Stepwise edits to a nanobody designed against a bacterial CDGSH-domain protein

The target is a bacterial iron-binding zinc finger CDGSH type domain-containing protein.

Target sequence: MVVFTRYTPYLAVDVSDCRDAEGRPMAMQPVTALCRCGQSAAKPYCDGTHNRTGFTGEKGRPRLRDRVRDIVGREITIHDNRGLCAHDESCVRGLPAVFRNGRTPWIDPDGASPEQIMATIDKCPSGALAYTFRGKRGPEPDRPPAIRITRNGPYRLEGGIRLVDDQGSKPQSGEHCTLCRCGRARNKPFCDGSHDEAPFES

Starting nanobody (VHH), numbered sequentially rather than by an antibody scheme: EVQLQASGGGLVQPGGSLRLSCAASGIILSEYYISWYRQAPGKQREVVATILPSGLEVYQDSVEGRFTISRDMAKNTVYLQMNSLKPEDTAVYFCNALDLRYSIEHYWGQGTQVTVSS

All structures and binding changes described here are computational predictions, not measurements.

Round 1. The starting design receives L56Y in CDR2 and L100S in CDR3. L56 rests on target strand residues V164 and D165, while L100 touches target P9 and shares a backbone hydrogen bond with target G48. The pair seems to hurt predicted binding, so the starting design remains the current lead. The variant has no reliable pose. A bulkier side chain at 56 or lost nonpolar surface at 100 could be responsible.

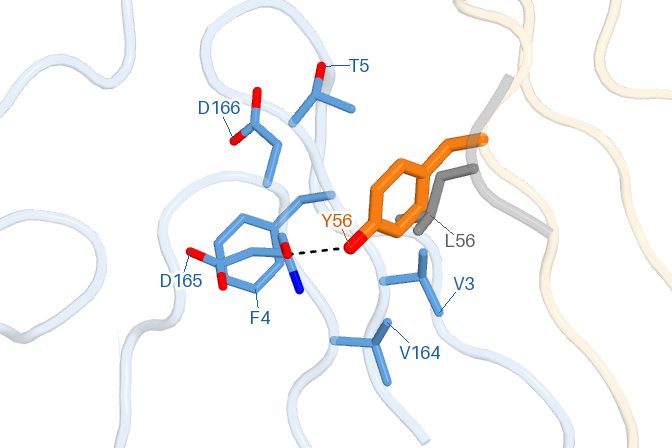
L56Y near target V3, T5, V164 and D165, with the old side chain gray, the new one orange and target residues blue. The close-ups each come from a single predicted structure, whose polar contacts are dashed; a bond that most other predictions lack is treated as absent in the text.

Round 2. I104L alters a CDR3 residue that only grazes target Y45. The predicted outcome is a loss of binding, and I104 stays. The variant cannot be placed on the target with confidence. The two side chains differ only in branching, so shape may matter, but the contacts do not explain the loss.

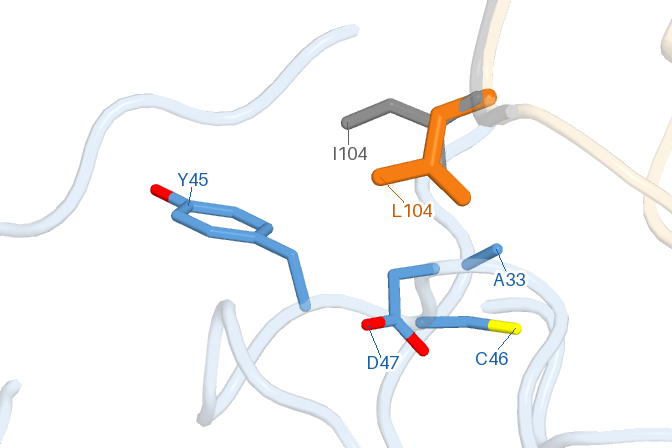
I104L near target A33, Y45, C46 and D47.

Round 3. Y33F in CDR1 accompanies S54T in CDR2. Y33 lies against target T8 and L11 and hydrogen-bonds to the former, while S54 scarcely reaches target T5. As modeled, the pair appears to leave binding about the same, and neither edit is kept. F33 retains the packing without the hydrogen bond, and T54 settles against target T5. The tyrosine hydroxyl may be dispensable, or a small loss and gain may cancel.

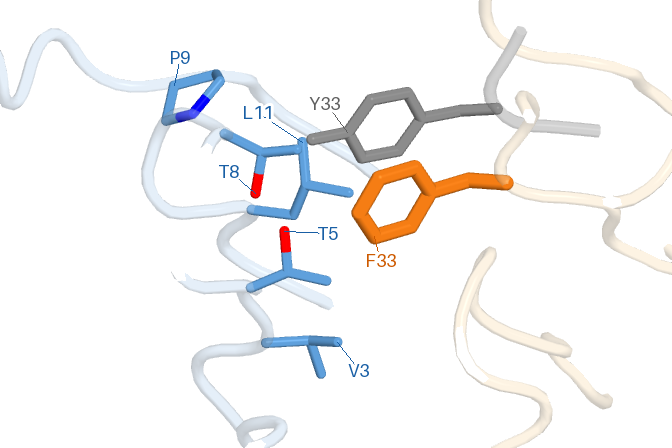
Y33F near target T8, P9 and L11.

Round 4. R101K and H106Y both fall in CDR3. R101 brushes target G48 and N51, and H106 hydrogen-bonds to target Q29. Following these edits, the binder is expected to bind more tightly, and it becomes the current lead. K101 lies against target helix residue N51, while Y106 rests on target Q29 and hydrogen-bonds to the backbone of target V31. Tyrosine's longer reach and lysine's slimmer tip may each improve the fit, but their effects cannot be separated.

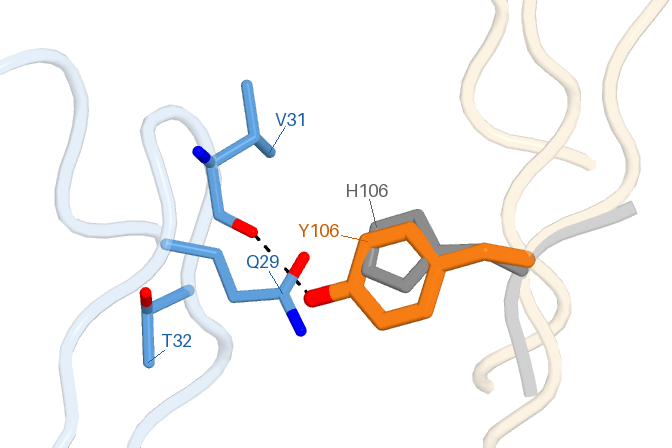
H106Y near target Q29, V31 and T32.

Round 5. V58N changes a CDR2 valine seated on target strand residues M1, V3 and V164. The edit weakens predicted binding and is dropped. N58 keeps target M1 and V3 but loses V164. Elsewhere, binder V47 gains target V13 and D14, and binder L52 gains target F4. These additions probably cannot offset the cost of placing a polar amide on a hydrophobic patch.

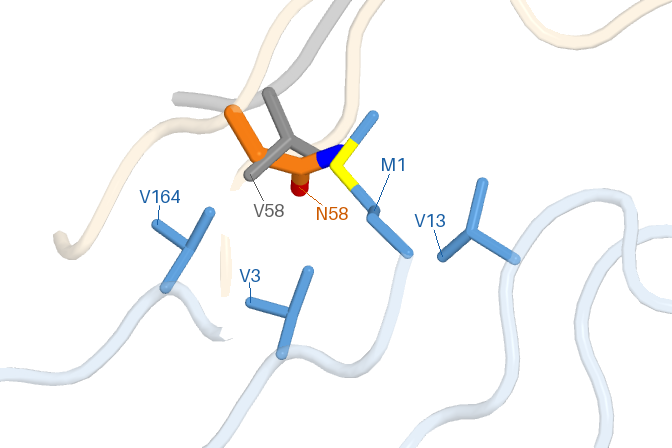
V58N near target M1, V3, V13 and V164.

Round 6. Y59R replaces a CDR2 tyrosine in marginal contact with target M1 and R162. The change seems to do little to predicted binding, and Y59 stays. R59 only skims target M1. Tolerance of such different chemistry suggests that this side chain is peripheral to the interface.

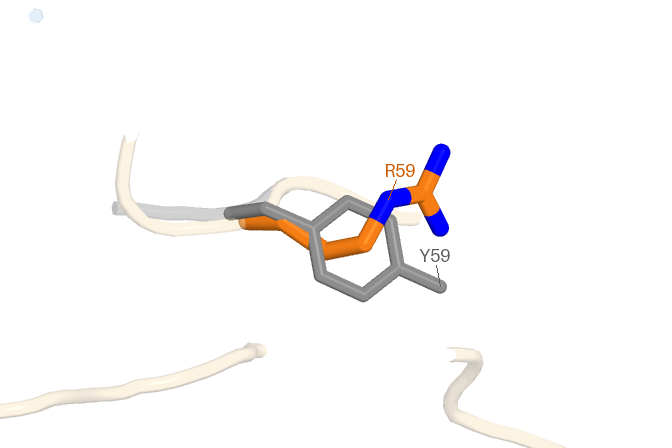
Y59R, with no target residue close enough to be drawn.

Round 7. S54E lengthens the CDR2 serine that just reaches target T5. The computed outcome is a gain in binding, and E54 joins K101 and Y106 in the current lead. The glutamate hydrogen-bonds to target T5 and lies against both T5 and Y7, while binder L52 picks up target F4. Its length likely lets the carboxylate engage a target loop that serine leaves largely unused.

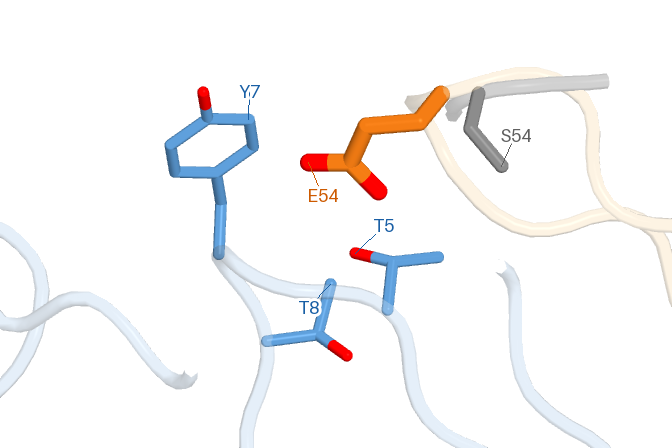
S54E near target T5, Y7 and T8.

Round 8. L52W enlarges a CDR2 leucine nestled among target V3, F4 and L11. What is modeled in this case appears to impair binding severely, so L52 stays. No dependable pose emerges. Tryptophan is also hydrophobic, but its rigid indole is probably too large for the space against these strand residues.

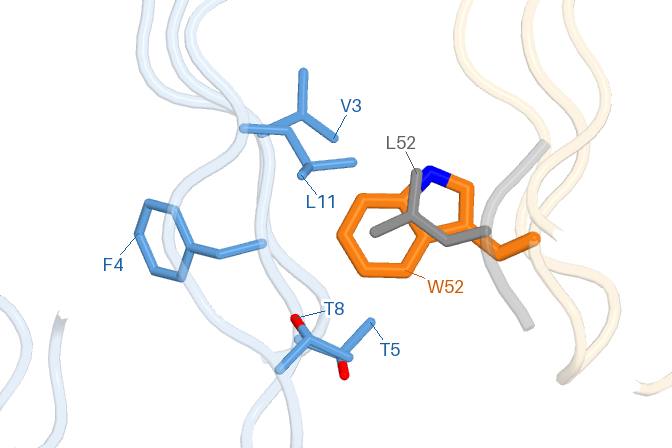
L52W near target V3, F4 and L11.

Round 9. L56A in CDR2 is paired with Y106F in CDR3. L56 contacts target V3, T5, V164 and D165, while Y106 touches target Q29 and hydrogen-bonds to the target V31 backbone. Following these edits, the binder is expected to bind far less tightly, and both are discarded. The pose is uncertain. Alanine removes most of the leucine's packing surface and phenylalanine lacks the hydrogen-bonding hydroxyl, so either could contribute.

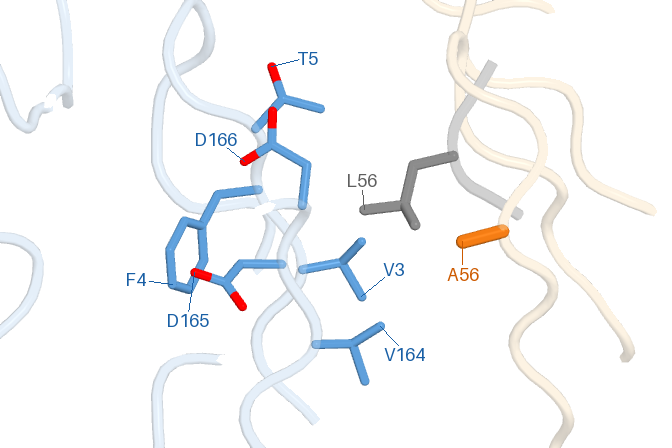
L56A near target V3, T5, V164 and D165.

Round 10. L52T and L56E replace the CDR2 leucines. L52 meets target V3, F4 and L11, and L56 meets target V3, T5, V164 and D165. The pair greatly weakens predicted binding, and the current lead stands. Without a trustworthy pose, the explanation is tentative: both edits remove hydrophobic surface, and E56 may bring negative charge near target D165 and D166.

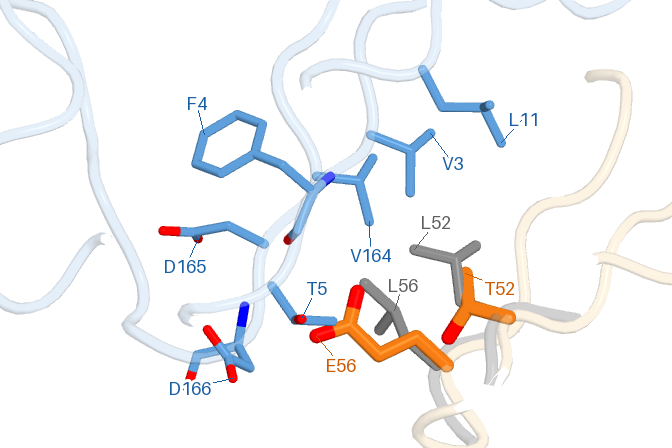
L56E and L52T, with the variant laid onto the earlier design's pose, near target V3, F4, L11, V164 and D165.

Round 11. L98R alters a CDR3 leucine in light contact with target L11 and V31. The change seems to hurt predicted binding badly and is not kept. No bound arrangement is confidently predicted. A long, charged side chain may be hard to accommodate beside these nonpolar residues, even where the original contact is slight.

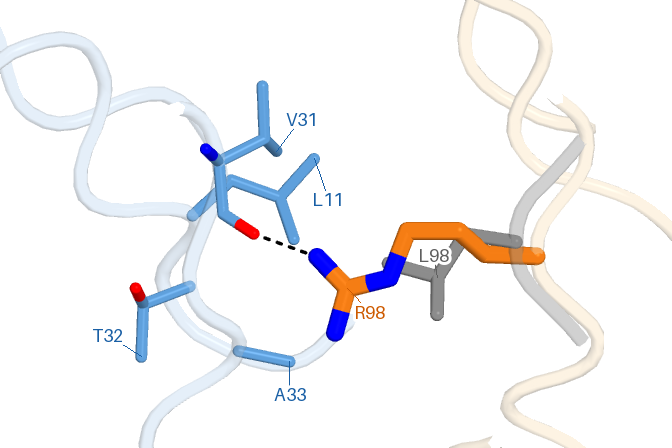
L98R near target L11, V31, T32 and A33.

Round 12. V58Y puts an aromatic ring in CDR2 where valine meets target M1, V3 and V164. The predicted outcome is a large loss of binding, and V58 stays. Y58 keeps those partners and adds target V13, while binder V47 gains target V13 and D14. However, binder L52 leaves target F4, and target T5 loses its hydrogen bond with binder E54 and its contact with binder L56. The ring probably displaces the rest of CDR2.

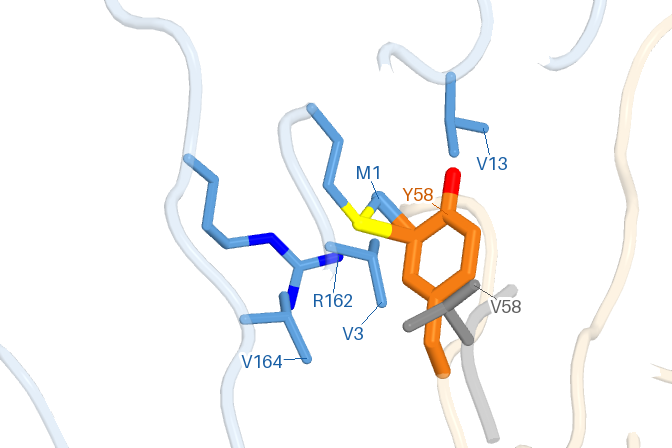
V58Y near target M1, V3, V13 and V164.

Round 13. L98I changes the branching of the CDR3 leucine that grazes target L11 and V31. As modeled, it appears to impair binding, and L98 is retained. I98 sits more closely against target V31, and binder V47 gains target V13 and D14, so the contacts do not account for the loss. Branching nearer the backbone may disturb the base of CDR3.

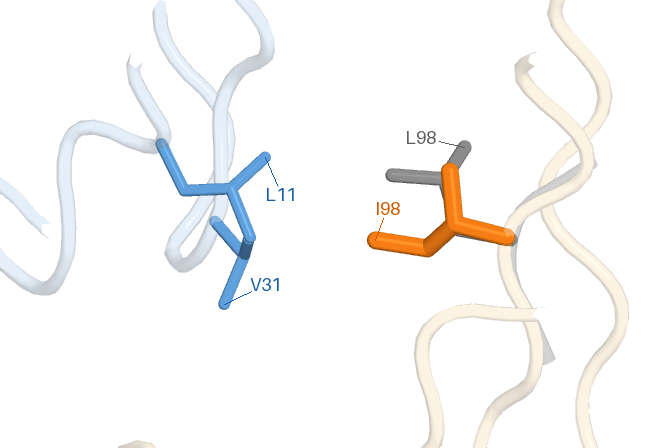
L98I near target L11 and V31.

Round 14. Y33S in CDR1 is combined with L56H in CDR2. Y33 leans on target T8 and L11, and L56 on target V3, T5, V164 and D165. Following these edits, the binder is expected to bind less tightly, and neither is carried forward. S33 hardly reaches target L11, and H56 keeps only target T5. Among other shifts, binder E64 loses its salt bridge with target R162. Reduced nonpolar packing at either edited site is a plausible cause.

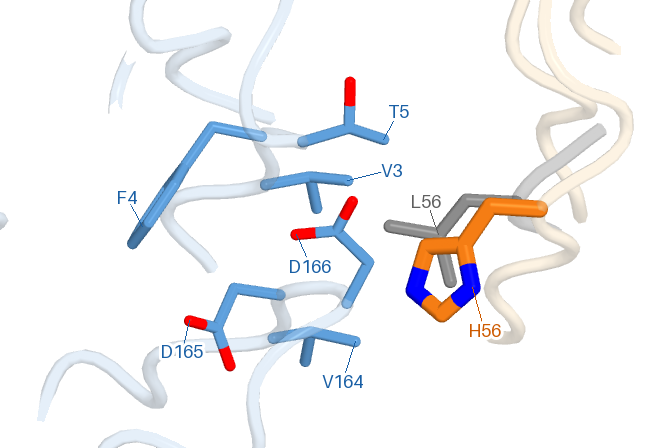
L56H near target V3, T5, V164 and D165.

Round 15. Y33L replaces the same CDR1 tyrosine, still against target T8 and L11. The edit greatly strengthens predicted binding and enters the current lead. L33 spans target L11 and V31. Binder L100 gives up target A33 but gains target T8 and L11, plus a backbone hydrogen bond to target H50. Leucine, less bulky than an aromatic ring and more hydrophobic than serine, likely fits this patch while letting CDR3 settle alongside.

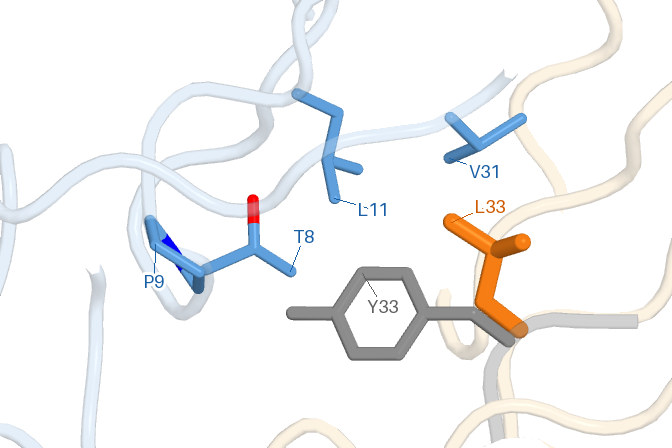
Y33L near target T8, P9, L11 and V31.

Round 16. E54H and V58F both lie in CDR2. E54 touches target T5 and Y7, hydrogen-bonding to the former, and V58 touches target M1, V3 and V164. The pair seems to hurt predicted binding and is set aside. H54 keeps only target Y7, F58 trades target V164 for V13, and binder L52 loses target F4. The missing hydrogen bond, or crowding like that inferred for V58Y, could explain the result.

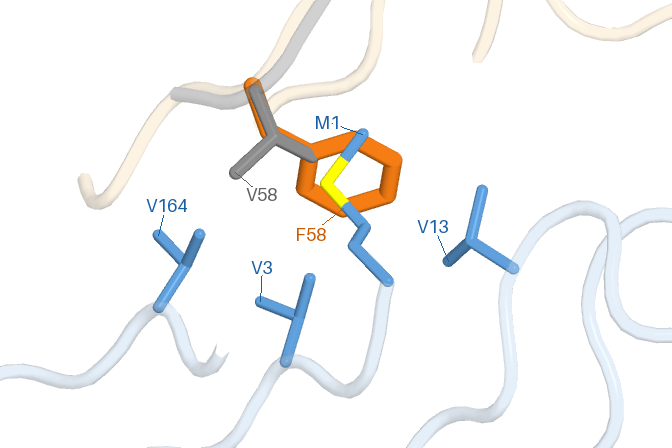
V58F near target M1, V3, V13 and V164.

Round 17. L100Y alters the CDR3 leucine that now covers target T8, P9 and L11 and has a backbone hydrogen bond to target H50. The computed outcome is a large loss of binding, so L100 stays. Y100 keeps the packing but loses the hydrogen bond. Binder V47 shifts from target V31 to V13 and D14, and binder L52 and E54 lose target F4 and Y7, respectively. The larger ring probably changes how the whole binder sits.

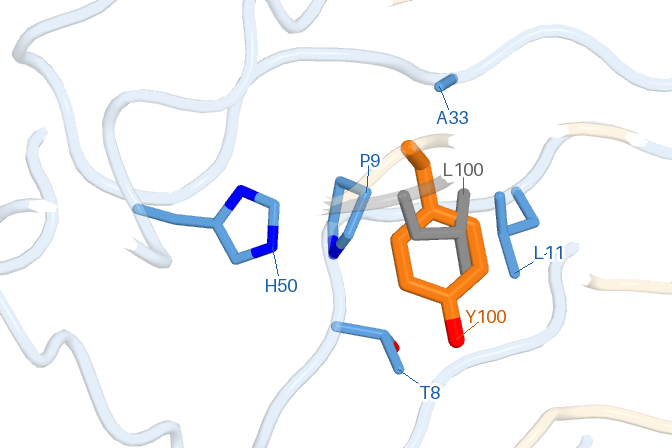
L100Y near target T8, P9, L11 and H50.

Round 18. L56Y and V58G are made together in CDR2. L56 contacts target T5, V164 and D165, and V58 contacts target M1, V3 and V164. The pair sharply weakens predicted binding, leaving the current lead unchanged. Y56 adds target V3 and D166 and a hydrogen bond to the target D165 backbone, whereas G58 only brushes target M1 and V164. Glycine may leave a hydrophobic gap and loosen the backbone, but L56Y also features in the loss in round 1, and neither edit is tested alone.

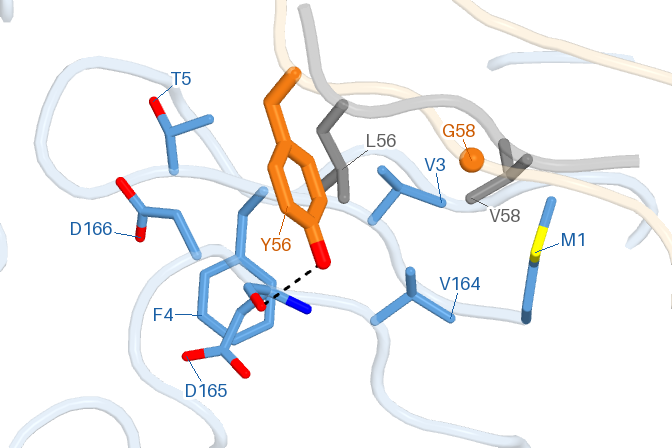
L56Y and V58G near target M1, V3, T5, V164, D165 and D166.

The best design overall is the lead from round 15, carrying Y33L, S54E, R101K and H106Y. It is predicted to bind far better than the starting design, and its interface is modeled with confidence.

Final sequence: EVQLQASGGGLVQPGGSLRLSCAASGIILSEYLISWYRQAPGKQREVVATILPEGLEVYQDSVEGRFTISRDMAKNTVYLQMNSLKPEDTAVYFCNALDLKYSIEYYWGQGTQVTVSS

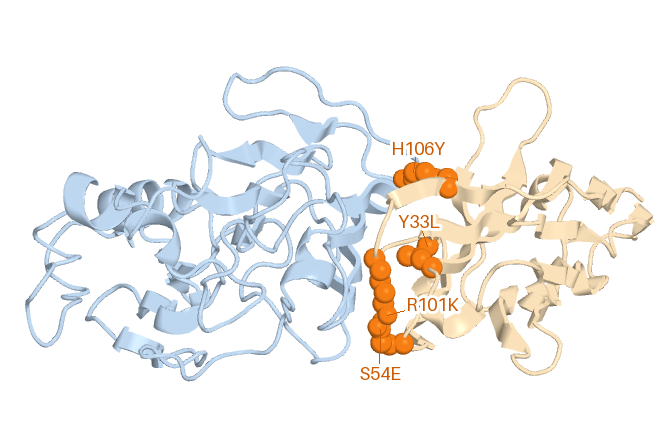
The whole final complex, with the target pale blue, the binder pale orange and side chains that differ from the start shown as orange spheres.

Against this target, the predictions favor moderately sized aliphatic side chains over the hydrophobic strands and adjoining loop. Binder L33, the only edit to give a large predicted gain, covers target L11 and V31, with binder L100 alongside on target T8, P9 and L11. Binder L52, L56 and V58 together cover target M1, V3, F4 and V164, while framework Y37 and V47 rest on target P30.

Around this core, the predictions favor polar side chains with enough reach: binder E54 for target T5, and binder K101 and Y106, supported only as a pair, for target N51 and the target V31 backbone. Framework D61 and E64 form salt bridges with target R162. Binder L98 and I104, the latter finally lying along target C46 to G48, are best retained, since even their isomers lower predicted binding. Binder position 59, by contrast, tolerates arginine.

The predictions disfavor large aromatic rings at binder positions 52, 58 and 100, and polar or charged replacements against the nonpolar patches. Added contacts are not sufficient in themselves: those between binder V47 and target V13 and D14 recur in variants with weaker predicted binding and may signal a shifted pose. The favored side chain fills its own site while leaving its neighbors seated.